# Substitutions in a minibinder against bacterial hypoxanthine phosphoribosyltransferase

The target, a bacterial hypoxanthine phosphoribosyltransferase: MLYTAQDISERVSSLARQISDDYRDSRPILIGVQRGFICFMADLIRQIAVPLDIDFMTISYYSGSNASMVRITKDMDLEVAGRDVLLVEDIVDTGITLNYLLNHLRSKNPASLKVCTLLDRKVRRLIDIKIDYVGFELPDEFVVGYGLDYHEEYRNLPFIGIPGIKETPDNKPC

The starting 68-residue minibinder: MTMKEELRELAKKYDGEPKDDESYRKFLKELREIMKKYPGQEKEEMSEYLTEALFEYDPKGEYKYVLR

Predicted structure:
Amino acid sequence: MLYTAQDISERVSSLARQISDDYRDSRPILIGVQRGFICFMADLIRQIAVPLDIDFMTISYYSGSNASMVRITKDMDLEVAGRDVLLVEDIVDTGITLNYLLNHLRSKNPASLKVCTLLDRKVRRLIDIKIDYVGFELPDEFVVGYGLDYHEEYRNLPFIGIPGIKETPDNKPC
Amino acid sequence: MTMKEELRELAKKYDGEPKDDESYRKFLKELREIMKKYPGQEKEEMSEYLTEALFEYDPKGEYKYVLR
Repeated sequence: MLYTAQDISERVSSLARQISDDYRDSRPILIGVQRGFICFMADLIRQIAVPLDIDFMTISYYSGSNASMVRITKDMDLEVAGRDVLLVEDIVDTGITLNYLLNHLRSKNPASLKVCTLLDRKVRRLIDIKIDYVGFELPDEFVVGYGLDYHEEYRNLPFIGIPGIKETPDNKPC
Repeated sequence: MTMKEELRELAKKYDGEPKDDESYRKFLKELREIMKKYPGQEKEEMSEYLTEALFEYDPKGEYKYVLR
């Protein structure tokens, strides 16, 4: 187990306080990128102490010569022009998806655009991107739990762990 | 040879191989070595070439989230 449920709860509370202070005179739109975000965003928004709106995006990846490999299959419903926008991610690895999303959101002319991620795996970064709020800096490990999956399994674990071959009968990764 | 061409050739080396975390780590290491050869590459063009290479590396999405 890499991060316990208590570790996560304490860090999310700390992030929520920081975000609340930074946005104390605002009504930000928090945009989640499906689906790994779900536990993090639910806990985060319940602890943010300013009025906020929420929305979601879905991304797909597919191969194609000279065509975009990253596509937004469900975009936001809310208008972001002139709004303070906070993109909420579960994990940032290479930075490719994040860079694409930031370019997309910037084209919509928000008043501000910032990034919050629960996990930052800098060791796999290819594209440098500023991340404004970071939960945990993740070592070079594959992780599951707290919304993060392996083949749609383990999302419902209350903690973040590294999958193992000899796992217990309760299906908890090490 | 261009960055785009080198990255595409690198991805082809992994054709038919299982795509797991160990394979991905190795691929990223080699990919970074190619990036070092082209320090003047424009960021958005580099992002496009990297995206294409990552898709060619794992076209069936076996590892998922390689682009995160």

The site centred on a target loop bearing Arg124, Leu126 and Ile127. The binder's second helix lay against this loop, its third helix extended toward target Tyr61 and Met69, and its C-terminal tail reached target Thr97 and Phe142. All structures and binding changes were computed, not measured in the laboratory.

## Arg68→Lys

Predicted affinity after Arg68→Lys was essentially unchanged. In the binder's tail, lysine kept the salt bridge to target Asp90 and the backbone hydrogen bond to target Gly95. An added bridge to target Glu89 brought no evident benefit, and Arg68 stayed.

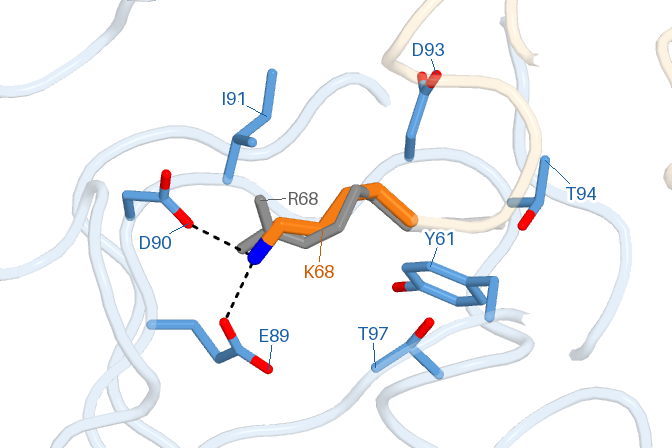
Arg68→Lys near target Glu89 and Asp90, with the old side chain gray, the new one orange and target residues blue. These views use one predicted model apiece and draw its polar contacts as dashes; the description keeps to bonds found in a majority of the models.

## Phe55→Leu and Lys64→Leu

The binder was changed by Phe55→Leu and Lys64→Leu, and predicted binding was enhanced. In helix 3, Leu55 still touched target Tyr61 and Met69 but gave up Tyr62 and Ser63. Leu64, like the lysine before it, only grazed the target. Binder Arg68 gained contact with target Ile91, while binder Tyr63 lost its contacts. These exchanges did not clearly explain the gain. The mutant became the working design.

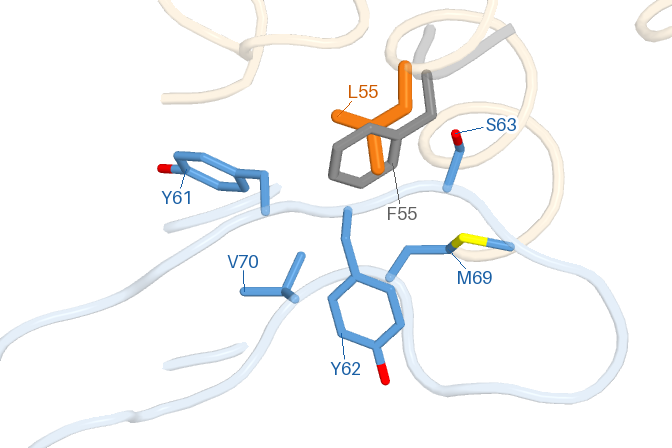
Phe55→Leu beside target Tyr61, Tyr62, Ser63 and Met69.

## Leu55→Ser, Tyr65→Glu and Val66→Phe

With Leu55→Ser, Tyr65→Glu and Val66→Phe, the modelled complex seemed far more loosely bound. Binder Tyr65 had rested against target Ile91, Phe142 and Leu148, a nonpolar patch ill suited to glutamate. Those contacts vanished as the binder shifted. Ser55 also lost target Tyr61, and Phe66 lacked the backbone hydrogen bond to target Thr94. None of the three was kept.

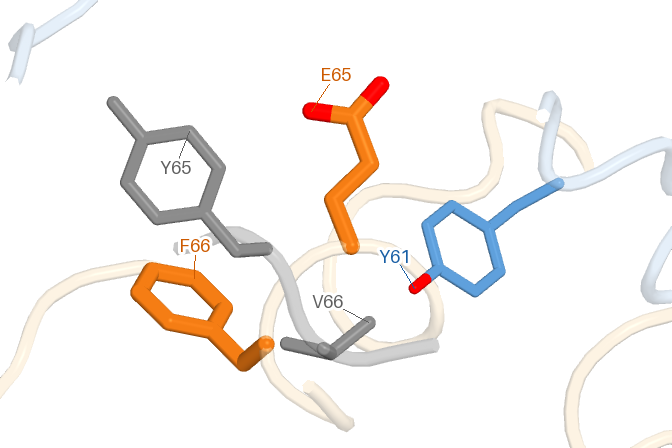
Tyr65→Glu and Val66→Phe with target Tyr61.

## Leu50→Phe, Leu64→Lys and Val66→Ile

Under Leu50→Phe, Leu64→Lys and Val66→Ile, computed affinity moved upward. Phe50 in helix 3 met target Leu126 and Ile127 as leucine had, perhaps covering them more fully. Lys64 made no lasting contact, and Ile66 only brushed target Thr94. The binder shifted, bringing its Asp21 to target Phe142, its Lys43 to target Ile127 and its Tyr65 into a hydrogen bond with target Asp149, although its Leu28 and Met35 left target Leu126. Individual contributions could not be separated, and all three substitutions entered the working design.

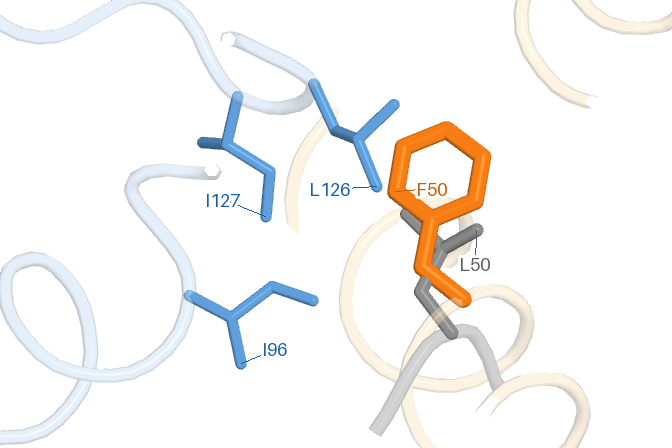
Leu50→Phe beside target Ile96, Leu126 and Ile127.

## Glu44→Ile and Ser47→Phe

For the Glu44→Ile and Ser47→Phe mutant, predicted binding deteriorated sharply. No reliable complex emerged, so the causes could only be inferred. Both positions lay in helix 3: isoleucine could not reproduce glutamate's hydrogen bond to target Asn99, and phenylalanine may have been too large for serine's place against target Ile127. The pair was dropped.

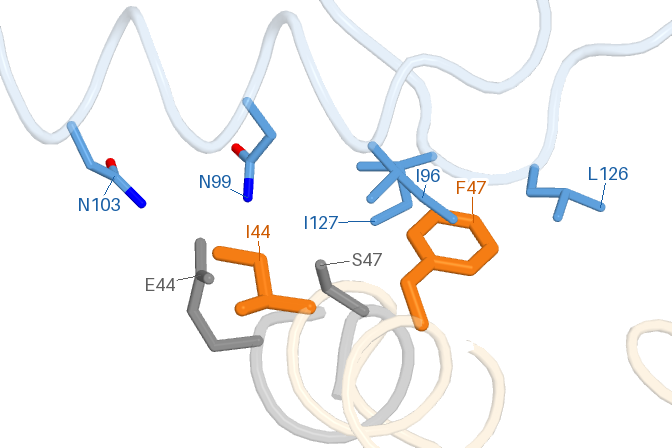
Glu44→Ile and Ser47→Phe with target Asn99, Asn103 and Ile127.

## Arg32→Met, Met35→Val and Phe50→Ser

Predicted affinity after Arg32→Met, Met35→Val and Phe50→Ser was greatly reduced. The binder could not be placed with confidence. Methionine lacked the group through which Arg32 had hydrogen-bonded to the backbone of target Val123, and serine probably left target Leu126 and Ile127 poorly covered. The working design stood.

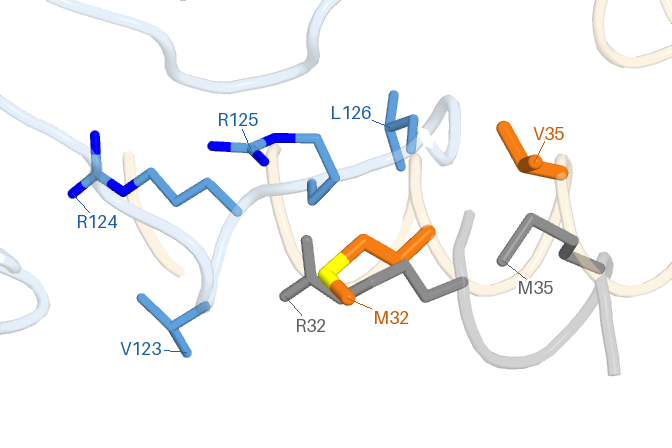
Arg32→Met and Met35→Val along target Val123 to Leu126.

## Arg32→Trp and Tyr65→Leu

The binder received Arg32→Trp and Tyr65→Leu, and severe impairment of binding was predicted. Its position became uncertain. Tryptophan probably sacrificed the bond to target Val123, while leucine lacked the ring and hydroxyl of Tyr65, which had contacted target Phe142 and Tyr150 and hydrogen-bonded to target Asp149 and His151. Neither was retained.

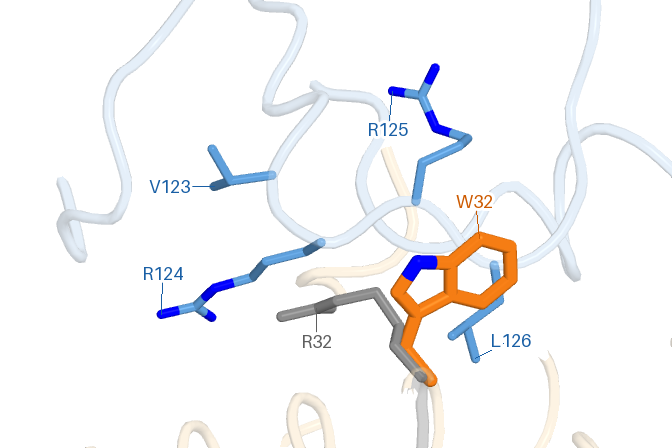
Arg32→Trp with target Val123 and Leu126.

## Asp21→Gly, Arg25→Leu and Leu54→Tyr

With Asp21→Gly, Arg25→Leu and Leu54→Tyr, the complex was predicted to be much looser, with no dependable arrangement. Helix 2 gave up the charges behind two salt bridges, Asp21 to target Arg124 and Arg25 to target Asp140. Glycine may also have destabilized the helix, and Tyr54 may have crowded target Met69. The mutant was set aside.

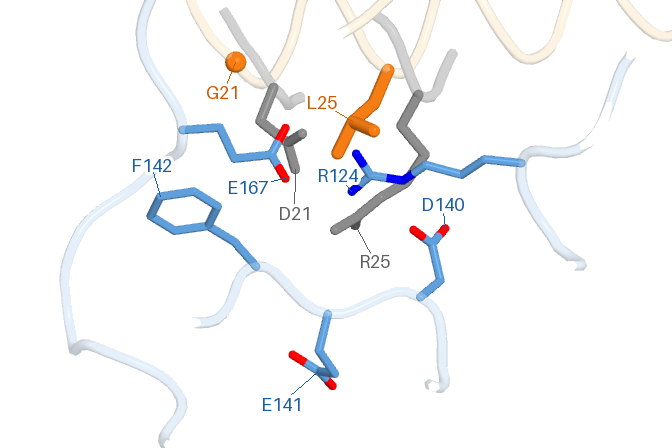
Asp21→Gly and Arg25→Leu with target Arg124, Asp140 and Phe142.

## Leu67→Glu

Under Leu67→Glu, modelled affinity moved downward. This tail leucine had lain against target Tyr61 and Ile96, with its backbone bonded to target Thr97. Glutamate instead hydrogen-bonded to target Thr94, apparently too little to repay those losses. Leu67 stayed.

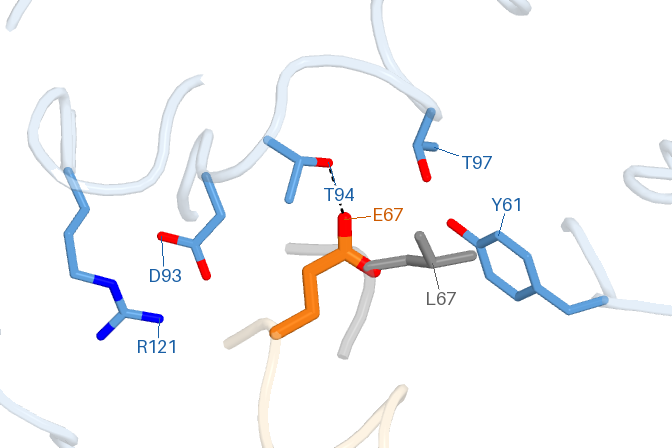
Leu67→Glu near target Tyr61, Thr94 and Thr97.

## Leu31→Ile

For the Leu31→Ile mutant, predicted binding improved. Both isomers touched target Leu126 from helix 2, but with isoleucine, binder Met35 regained contact with that residue too. The different branching may have let the helix fit more closely around it. Ile31 joined the working design.

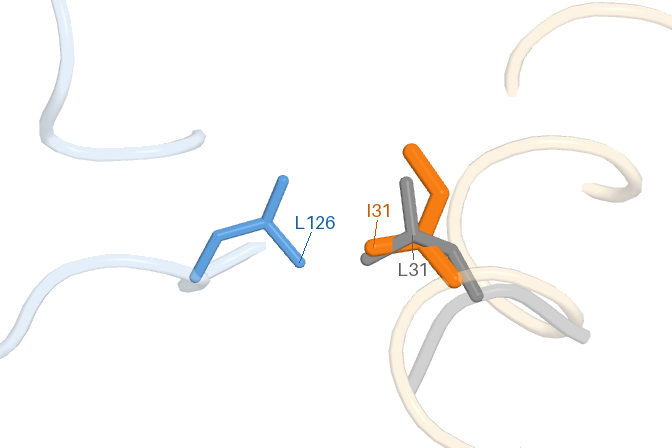
Leu31→Ile beside target Leu126.

## Arg25→Lys

Computed affinity after Arg25→Lys was about the same. Lysine still lay against target Asp140 and hydrogen-bonded to its backbone, but formed no salt bridge, suggesting that the bridge itself was dispensable. Arg25 remained.

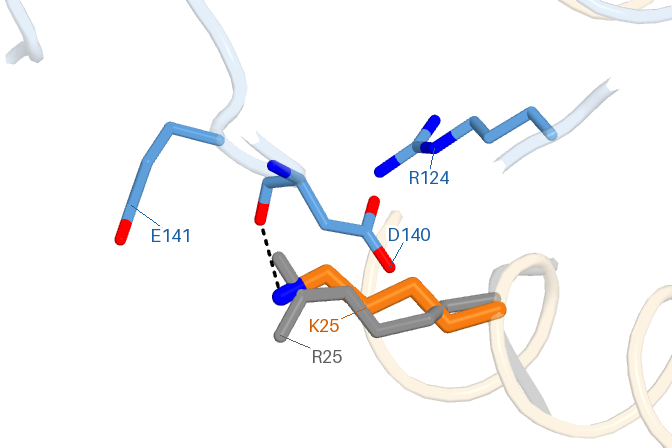
Arg25→Lys near target Arg124 and Asp140.

## Arg32→Val and Ser47→Trp

The binder was altered by Arg32→Val and Ser47→Trp, and a large predicted loss of binding followed. Val32 lost the bond to target Val123, and Trp47 met target Ile96 and Tyr100 instead of Ile127. The binder shifted, possibly to accommodate the bulky ring, and its Glu22 replaced Asp21 as the partner of target Arg124. Both substitutions were discarded.

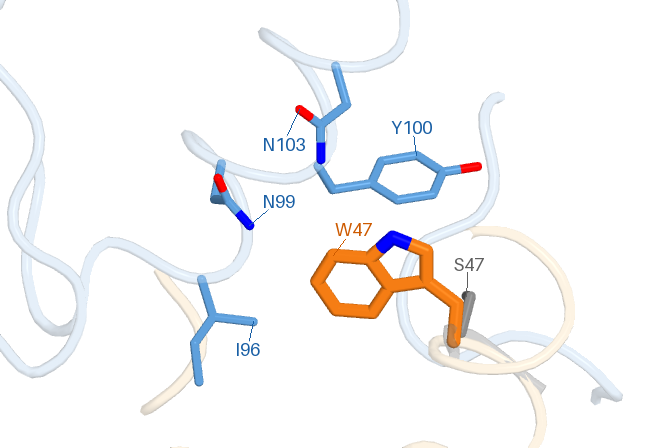
Ser47→Trp with target Ile96 and Tyr100.

## Leu28→Arg

With Leu28→Arg, the modelled complex seemed far less tightly bound. Leucine had nestled among target Thr94, Arg124 and Leu126. Arginine gained a salt bridge to target Asp140 but put positive charge beside target Arg124. Repulsion and lost nonpolar packing probably outweighed the new bridge, and Leu28 was kept.

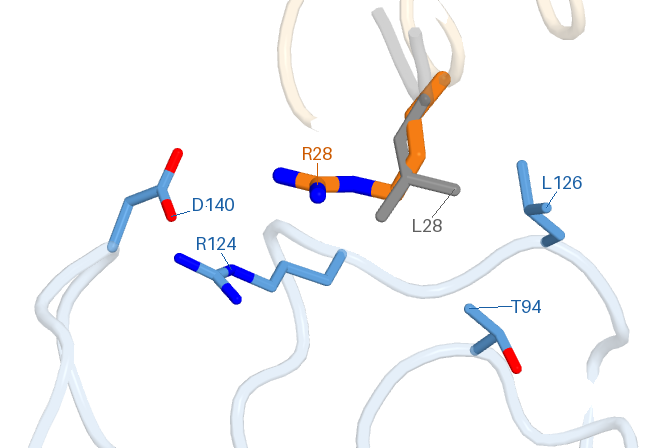
Leu28→Arg among target Thr94, Arg124, Leu126 and Asp140.

## Ile31→Phe, Leu67→Tyr and Arg68→Lys

Under Ile31→Phe, Leu67→Tyr and Arg68→Lys, predicted affinity fell steeply. Phe31 still touched target Leu126, but binder Met35 lost that contact, and binder Ser47 and Phe50 left target Ile127. Tyr67 scarcely reached target Tyr61 and lost the bond to target Thr97. Since Arg68→Lys alone had been neutral in the starting design, the two aromatics were the likelier causes. Nothing was carried forward.

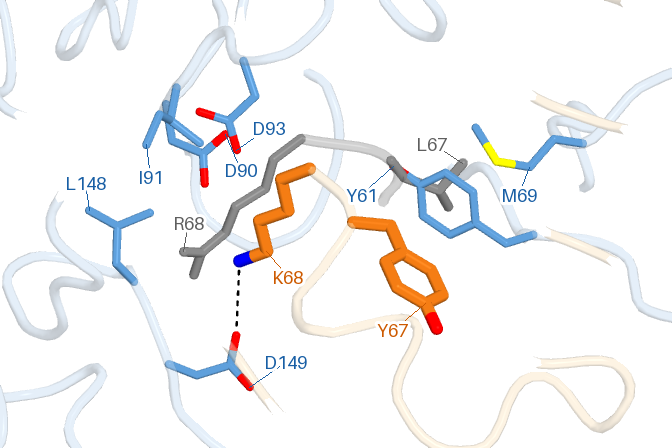
Leu67→Tyr and Arg68→Lys near target Tyr61, Asp90 and Ile91.

## Leu28→Val and Asp58→Met

For the Leu28→Val and Asp58→Met mutant, binding was expected to deteriorate greatly, and no trustworthy placement was found. Valine may have been too short to span target Thr94, Arg124 and Leu126. Binder Asp58 had made no steady target contact, though replacing it could have disturbed its own loop. The working design was retained.

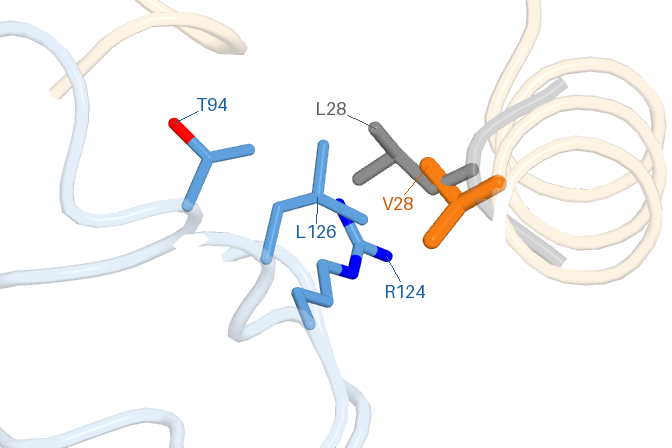
Leu28→Val with target Thr94, Arg124 and Leu126.

## Leu28→Phe, Thr51→Val and Tyr65→Glu

Predicted affinity after Leu28→Phe, Thr51→Val and Tyr65→Glu was much reduced. Phe28 kept leucine's partners and Val51 met target Met69, but the binder shifted and its Asp21 lost the bridge to target Arg124. Glu65 forfeited tyrosine's packing and hydrogen bonds, a plausible cause that no mutant isolated. These substitutions were not adopted.

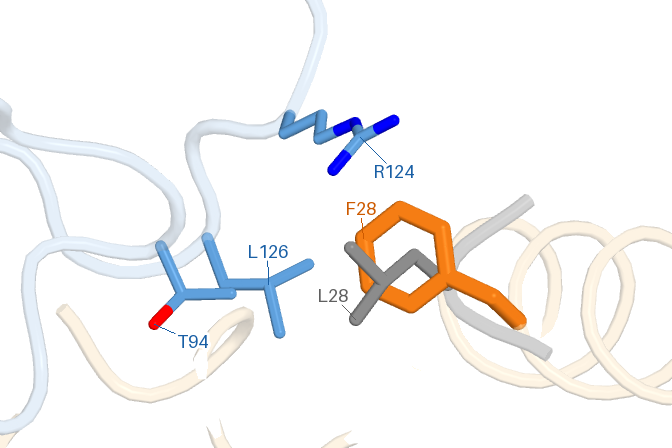
Leu28→Phe among target Thr94, Arg124 and Leu126.

## The final design and the target's preferences

The best design was the Leu31→Ile mutant, which also carried Leu50→Phe, Phe55→Leu and Val66→Ile, with position 64 back at lysine. It was predicted to bind far better than the start.

Its sequence: MTMKEELRELAKKYDGEPKDDESYRKFLKEIREIMKKYPGQEKEEMSEYFTEALLEYDPKGEYKYILR

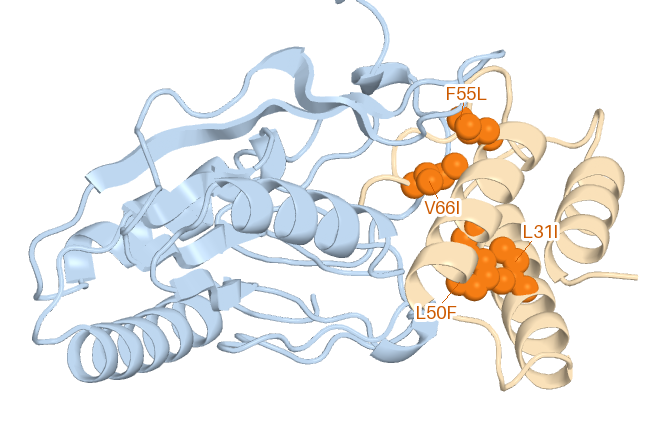
The final complex, with the target pale blue, the binder pale orange and side chains that differ from the start as orange spheres.

The predictions favored a fitted nonpolar surface around target Leu126 and Ile127, formed by binder Leu28, Ile31, Met35 and Phe50, with a small residue at 47. Polar contacts bordered it: binder Asp21 with target Arg124, arginine or lysine at 25 with target Asp140, binder Arg32 with the backbone of target Val123, and binder Glu44 with target Asn99. Farther along, binder Leu55 and Leu67 covered target Tyr61, and binder Tyr65 offered both an aromatic ring and hydrogen bonds.

The clearest thing to avoid was charge in place of binder Leu28 or Leu67, each tested alone. The predictions also disfavored aromatics at 47 and replacement of binder Arg32 or Tyr65, although that evidence came only from combined substitutions.